# Mutating a minibinder against an imelysin-like protein

The target is an imelysin-like domain-containing protein from Myxococcia.

Target sequence: MFRLTSTIALVALLLGCGRGKNQAVTVTPHETLIDEEALPGDPFGAASGAYERLREVTDEALAQPWSGKLEEFGPWLEAQTVAVERSLGLLKALRVGPADVYAVANGRIALVYQQIATSLTEASVVAEREGYDADWKDQENRIWEQANAFWARCVRGCAMAGTHLDAWDLRCRHGLVNSEAKLQP

Starting binder sequence: RRKKKLARLMKELAKFMKKNGGDGKFVAFVVSIFKFFLALNGDGDDDKKIFFKIFRKNFFRADRRR

Computed backbone of the complex, before any changes:
Amino acid sequence: MFRLTSTIALVALLLGCGRGKNQAVTVTPHETLIDEEALPGDPFGAASGAYERLREVTDEALAQPWSGKLEEFGPWLEAQTVAVERSLGLLKALRVGPADVYAVANGRIALVYQQIATSLTEASVVAEREGYDADWKDQENRIWEQANAFWARCVRGCAMAGTHLDAWDLRCRHGLVNSEAKLQP
Amino acid sequence: RRKKKLARLMKELAKFMKKNGGDGKFVAFVVSIFKFFLALNGDGDDDKKIFFKIFRKNFFRADRRR
């Protein structure tokens, strides 16, 4: 199972018009919910060096999707692990800074966790095709819990800020709903 | 607390290795997943060093059965 058609699902979601009965995805509890939206641009001017570095780290991680080859998953996840570790360290410095920067940083980290969780699901399918016993559901759930927690932090931060965070609020709410759906039994 | 989390991860790793043997491609795949979870649960390098020391002893000894 490989992800190919995200643009079509994204366009249908973004348009939100009554092209059919299924234009809303807010109460789709099944595995059909796909969240491949890009992150919005930064909604603030100058930000601290810690944020700029966190943005660079998360941008780099998100720009490197897994190739789909099982032998490349290990090196790929090691790089993603380094990115997560660095991002979490930088996030600590942002906690005492501007609240809008902190909210956005949490959303960036959420998407990195989400990319890892999605890729582990895909890797499990590939590993089973190659004859391995690859039941990673418990590990996938642990990663989706992290994505969900960071999306929730973003949503809370956006709710306390002004309208300049409206695009991020929408993006983080979409990610929150998606990650909650992935955690459903 | 941290000791219990590491022990749990090592037990999970052992389960996956037992099911699938020592195929090097799959080993790299499994190791990367557990490294990731060590990063989530530990406060840094000490937990990683302990994990790799135990893992290297148990898997990468001079055992050439493959």

Every structure and outcome here reflects how a computer model sees the interface, and none is a laboratory measurement.

1. With Phe37→Glu and Ala39→Tyr in place in the binder, predicted binding is about the same as for the starting design. Both positions lie in helix 2, where Phe37 rests against the target's Gln139, Arg142 and Ile143, and Ala39 against its Glu85. Glutamate could in principle pair with the arginine, though it gives up a broad nonpolar face. The variant cannot be placed reliably on the target, so contacts do not explain the tie. The starting design remains the incumbent, the best design so far.

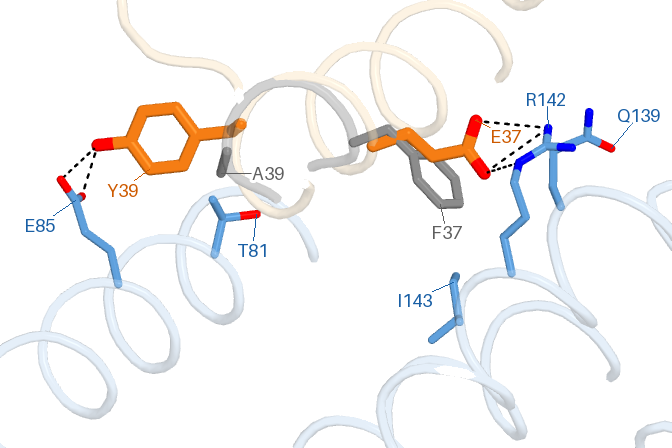
Phe37→Glu and Ala39→Tyr, with old side chains in gray, new ones in orange, and target residues Thr81, Glu85, Gln139, Arg142 and Ile143 in blue. Here and below, any dashes link polar atoms that lie close in one sampled model; the description keeps to bonds found in a majority of the models.

2. The pair Phe16→His and Asn41→Phe is predicted to strengthen binding. In helix 1, Phe16 lies against the target's Asp135, Trp136 and Gln139, whereas histidine makes no lasting contact. In helix 2 the reverse happens: Asn41 has no regular partner, but phenylalanine reaches the target's Gln146. The binder's Phe34 also meets target Trp136, while its Phe26 leaves that residue. Extra buried surface along helix 2 may outweigh the loss in helix 1, although the mutations cannot be judged separately. Both are carried forward.

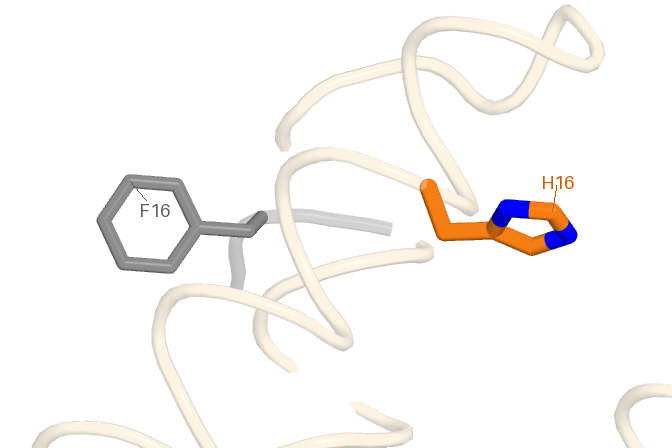
Phe16→His, with the old binder superimposed on the new pose and no target residue near enough to be drawn.

3. Following Phe26→Ile and Asn58→Arg, the target is expected to be bound better than by the incumbent. Isoleucine, in helix 2, keeps the ring's contact with target Tyr132, so a smaller hydrophobic group appears sufficient there. In helix 3, Asn58 sits against target Trp136, while arginine only grazes Asp133, Asp135 and Trp136. The binder's Phe29 also loses target Ala127. These contacts do not account for the improvement. The variant becomes the incumbent.

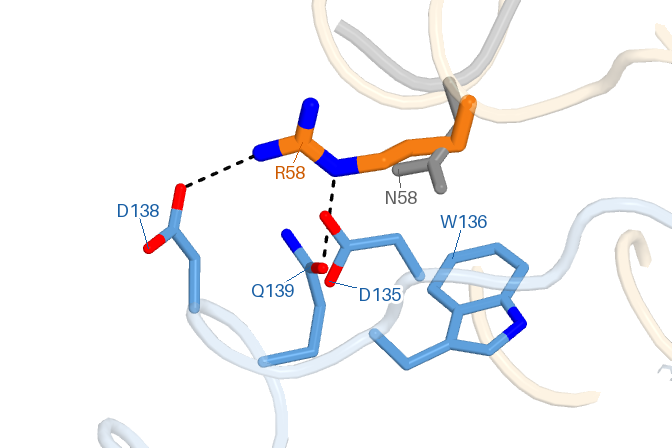
Asn58→Arg beside target residues Asp135, Trp136, Asp138 and Gln139.

4. According to the structural model, Phe37→Tyr with Ala62→Lys greatly decreases binding. No dependable pose emerges. Ala62 is a loop residue with no consistent target contact, so suspicion falls on position 37, whose ring meets the target's Gln139, Arg142 and Ile143. Tyrosine adds only a hydroxyl, but that group needs room and a hydrogen-bond partner, and it may find neither. An effect of the lysine cannot be excluded. Both mutations are dropped.

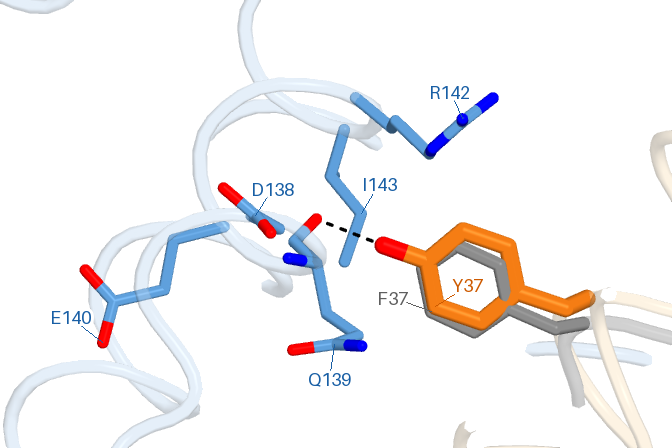
Phe37→Tyr among target residues Asp138, Gln139, Glu140, Arg142 and Ile143.

5. With Ala39→Val, Lys49→Glu and Arg58→Lys in place, predicted binding is much stronger than for the incumbent. Ala39 only brushes the target's Thr81 and Glu85, and the larger valine settles against both. Lys58 replaces arginine's glancing contacts with hydrogen bonds to the target's Tyr132, Asp135 and Gln139, the first two involving backbone atoms, and it also lies against Trp136. Position 49, in helix 3, has no stable partner before or after. The binder's Lys35 loses its salt bridge to target Glu78, but its Phe29 regains Ala127. Closer packing and a better-fitting side chain at position 58 plausibly contribute, though neither is isolated. All three mutations pass into the new incumbent.

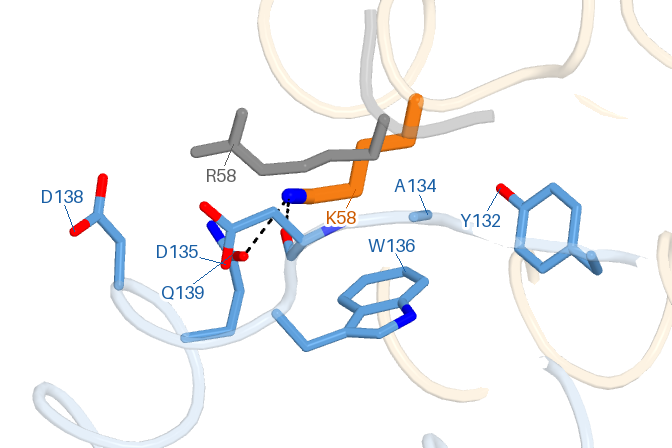
Arg58→Lys with target residues Tyr132, Ala134, Asp135, Trp136, Asp138 and Gln139.

6. Phe29→Ile together with Ala62→Gln sharply weakens predicted binding. From helix 2, Phe29 spans a hydrophobic patch formed by the target's Leu70, Phe73, Ala123, Ala127, Tyr132 and Trp136. Isoleucine keeps Leu70, Phe73 and Trp136 but loses the rest. Position 62 stays out of steady contact, so an underfilled patch is the likelier cause. A hydrogen bond gained between binder Asp23 and target Tyr132 does not make up the difference, and the incumbent stands.

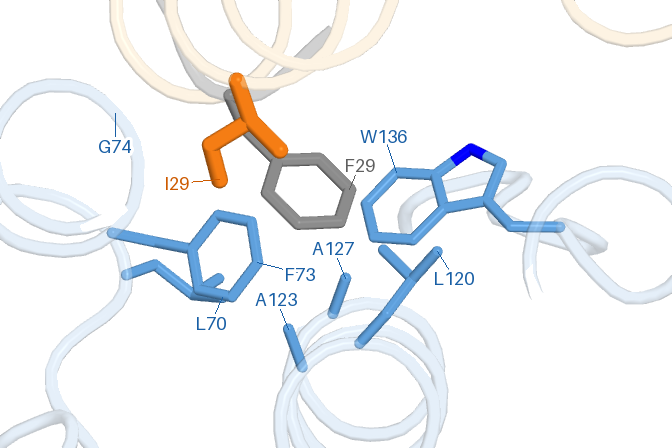
Phe29→Ile amid target residues Leu70, Phe73, Gly74, Leu120, Ala123, Ala127 and Trp136.

7. Following Ala28→Ser and Ile33→Leu, the target should be bound about as well as by the incumbent, the model predicts. Both sites are in helix 2. Leucine retains isoleucine's contacts with the target's Leu77, Leu120 and Trp136, but not Phe73. Ala28 has no regular partner, and serine merely skims the target's Gly74 and Pro75. Position 33 thus seems to accept either aliphatic isomer, unless the two mutations offset each other. Neither is retained.

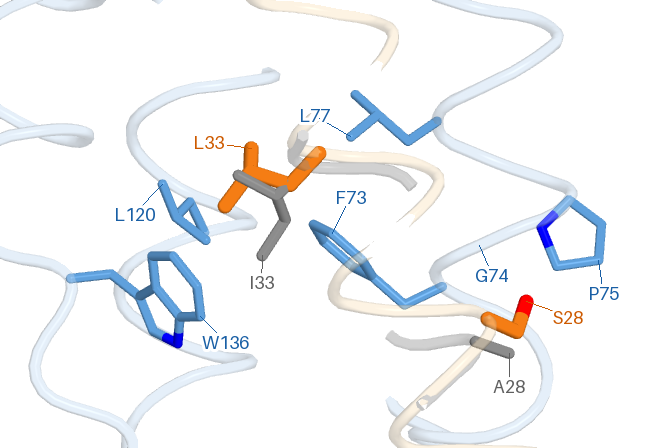
Ile33→Leu and Ala28→Ser near target residues Phe73, Gly74, Pro75, Leu77, Leu120 and Trp136.

8. In the model, Phe36→Leu with Lys58→Phe decreases binding by a wide margin. Phe36, in helix 2, normally nestles among the target's Leu77, Thr81, Tyr113, Ile116 and Ile143. Leucine is shorter, and a phenylalanine side chain at position 58 cannot form the hydrogen bonds that lysine's can. Either change could be responsible, and the variant's position on the target is too uncertain to show new contacts. It is discarded.

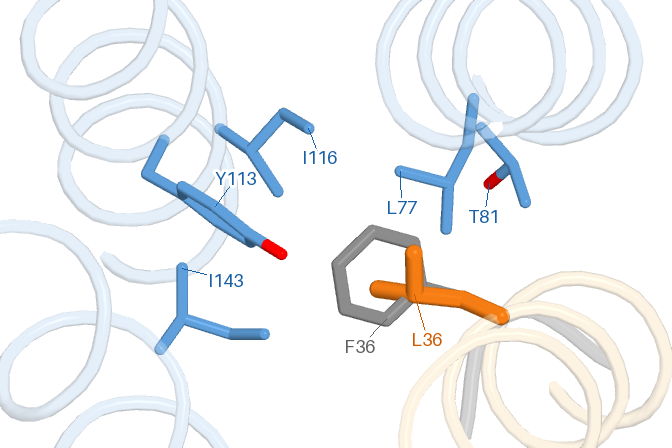
Phe36→Leu with target residues Leu77, Thr81, Tyr113, Ile116 and Ile143.

9. With Ile26→Met and Phe36→Gln in place, computed binding is far weaker than for the incumbent. Again the model settles on no trustworthy arrangement. Methionine preserves the hydrophobic character of the residue facing target Tyr132. Glutamine, however, brings a polar amide to the largely nonpolar pocket around the target's Leu77, Ile116 and Ile143, where shedding water would be costly. It is the more probable culprit, but neither mutation is kept.

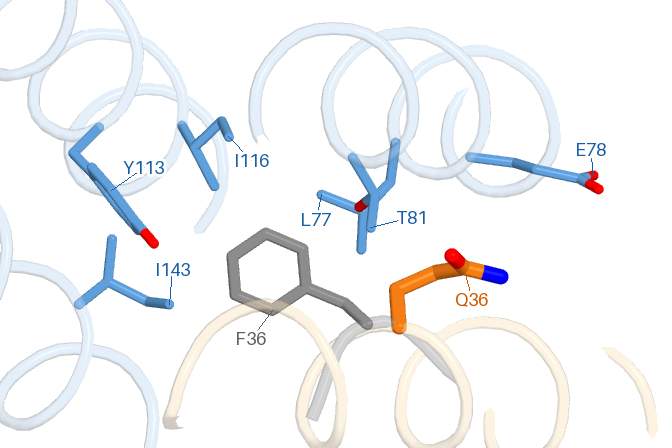
Phe36→Gln with target residues Leu77, Glu78, Thr81, Tyr113, Ile116 and Ile143.

10. The combination of Phe29→Ile and Phe59→Tyr is predicted to weaken binding severely. As in variant 6, isoleucine fails to reach the target's Ala123, Ala127 and Tyr132. At loop position 59, contact between phenylalanine and target Tyr132 gives way to a hydrogen bond from tyrosine to target Trp136. Seeing the same loss alongside a different second mutation reinforces the inference that position 29 needs its ring. The incumbent is unchanged.

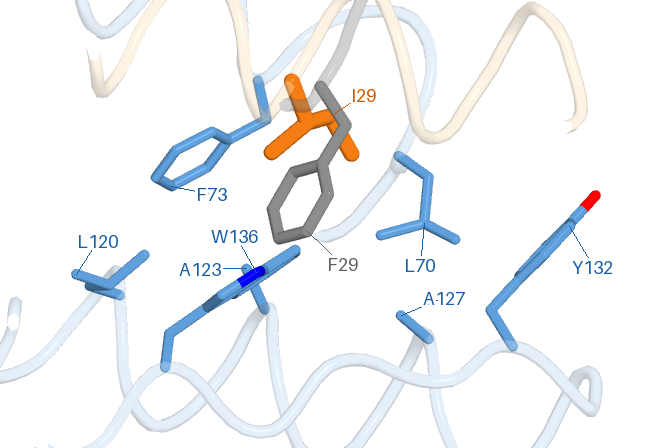
Phe29→Ile beside target residues Leu70, Phe73, Leu120, Ala123, Ala127, Tyr132 and Trp136.

11. Following Phe37→Asn, Phe51→Asp and Phe55→Trp, the target is expected to be bound far worse than by the incumbent. Asparagine hydrogen-bonds to target Gln139 but gives up the ring's packing against Arg142 and Ile143. In helix 3, Asp51 loses phenylalanine's faint contact with target Arg142, and Trp55 keeps target Trp136 but loses Gln139. The binder's Lys58 also loses its backbone hydrogen bond to target Tyr132, while its Asp43 gains a salt bridge to Arg142. The new polar links apparently cannot repay these losses, and removing two rings may also loosen the binder's own fold. The variant is set aside.

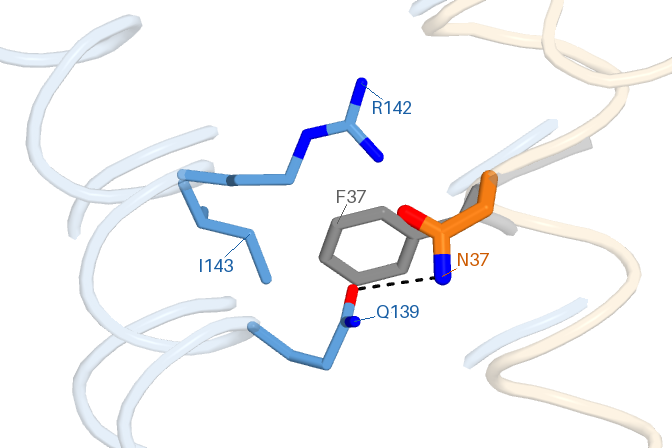
Phe37→Asn facing target residues Gln139, Arg142 and Ile143.

12. According to the structural model, Lys35→Ala, Phe36→Leu and Phe37→Met together reduce binding greatly. Alanine loses lysine's contact with target Glu78. Leu36 still meets the target's Leu77, Thr81 and Ile143 but falls short of Tyr113 and Ile116, and Met37 keeps Gln139 and Ile143 but not Arg142. All the replacements are nonpolar, which suggests that this stretch of helix 2 needs size and shape as well as hydrophobicity. None is carried forward.

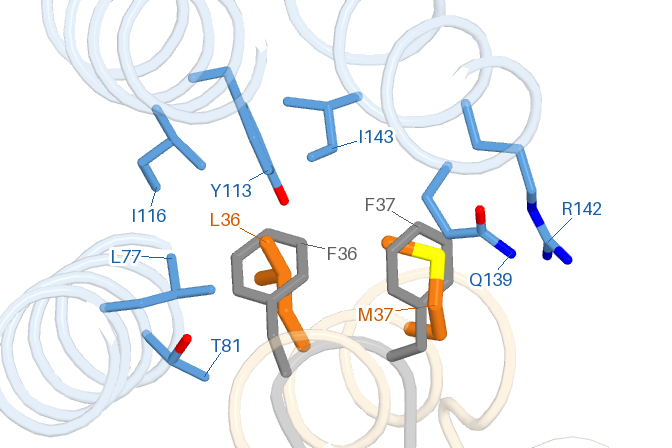
Phe36→Leu and Phe37→Met with target residues Leu77, Thr81, Tyr113, Ile116, Gln139, Arg142 and Ile143.

13. With Ile26→Tyr and Phe29→Leu in place, modelled binding is much weaker than for the incumbent. Tyrosine extends beyond isoleucine's contact with target Tyr132 to Ala127 and Ala134, and hydrogen-bonds to Trp136 and the backbone of Asp133. Leu29, however, keeps only target Phe73, and the binder's Lys58 loses its hydrogen bonds to Tyr132 and Gln139. A ring at position 26 seems unable to stand in for the one at 29, and may itself disturb Lys58. The incumbent holds.

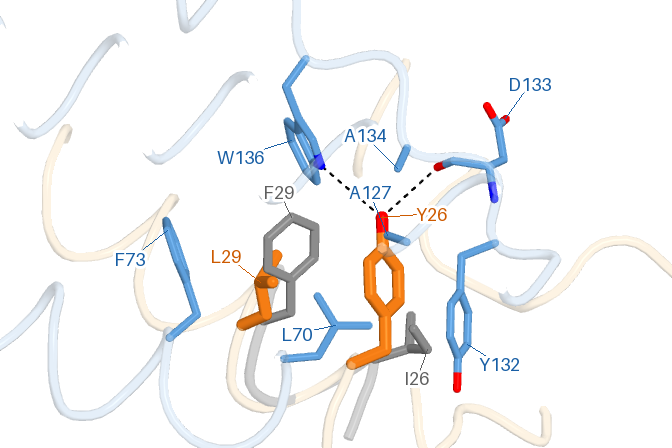
Phe29→Leu and Ile26→Tyr with target residues Leu70, Phe73, Ala127, Tyr132, Asp133, Ala134 and Trp136.

14. Lys25→Ile with Val30→Pro markedly weakens predicted binding. In the incumbent, Lys25 lies along the target's Leu70 and Glu71 and forms a salt bridge with Glu130, while Val30 touches its Tyr132 and Trp136. Isoleucine cannot form that bridge, and proline, lacking a backbone amide hydrogen, is likely to distort helix 2. No reliable pose is available to test either explanation. Both mutations are dropped.

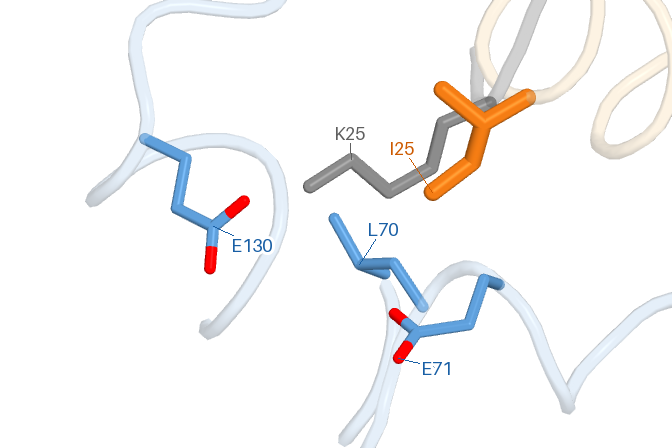
Lys25→Ile next to target residues Leu70, Glu71 and Glu130.

15. Following Phe36→Ile and Phe59→Ile, the target is predicted to be bound worse than by the incumbent. Ile36 keeps the target's Leu77 and Thr81 and picks up Glu78, but no longer reaches Tyr113, Ile116 or Ile143. Ile59 only grazes target Tyr132, against which Phe59 rests. The shorter side chains probably leave space unfilled, and a restored salt bridge from binder Lys35 to target Glu78 does not compensate. The variant is not adopted.

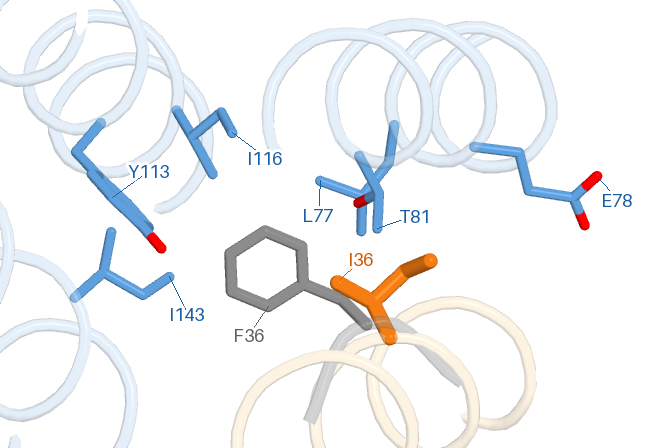
Phe36→Ile with target residues Leu77, Glu78, Thr81, Tyr113, Ile116 and Ile143.

The best design overall is variant 5, which has a confidently modelled interface and is predicted to bind far better than the starting design. It carries Phe16→His, Phe26→Ile, Ala39→Val, Asn41→Phe, Lys49→Glu and Asn58→Lys.

Final binder sequence: RRKKKLARLMKELAKHMKKNGGDGKIVAFVVSIFKFFLVLFGDGDDDKEIFFKIFRKKFFRADRRR

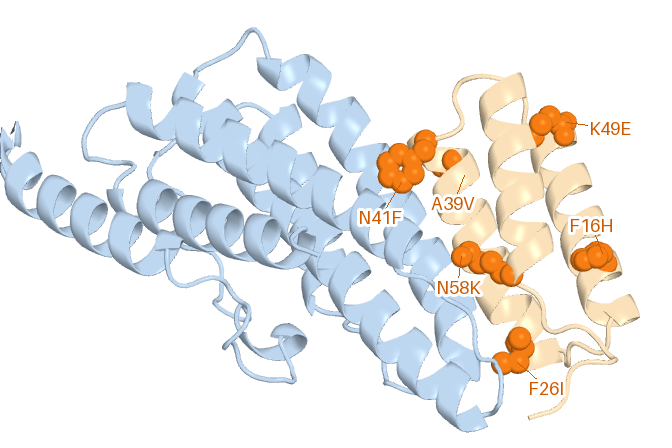
The final complex, with the target in pale blue, the binder in pale orange, and side chains that differ from the start as orange spheres.

For this target, the predictions favor a binder whose helix 2 presents phenylalanines at positions 29, 36 and 37. The first covers the target patch around Leu70, Phe73 and Trp136, the second reaches Tyr113 and Ile116, and the third lies against Gln139, Arg142 and Ile143. Aliphatic residues fit around these rings: isoleucine at 26, valine at 30 and 39, isoleucine or leucine at 33, and leucine at 40. Phenylalanines at 41, 55 and 59 extend the packing to the target's Gln146, Trp136 and Tyr132, respectively. The favored polar partners are lysine at 25, paired with target Glu130, and lysine at 58, hydrogen-bonded to the target's Tyr132, Asp135 and Gln139.

Because every variant combines mutations, these preferences remain inferences. The predictions argue against smaller or more polar side chains at 29, 36 and 37, against proline within helix 2, and against trading a well-seated aromatic ring for an extra hydrogen bond.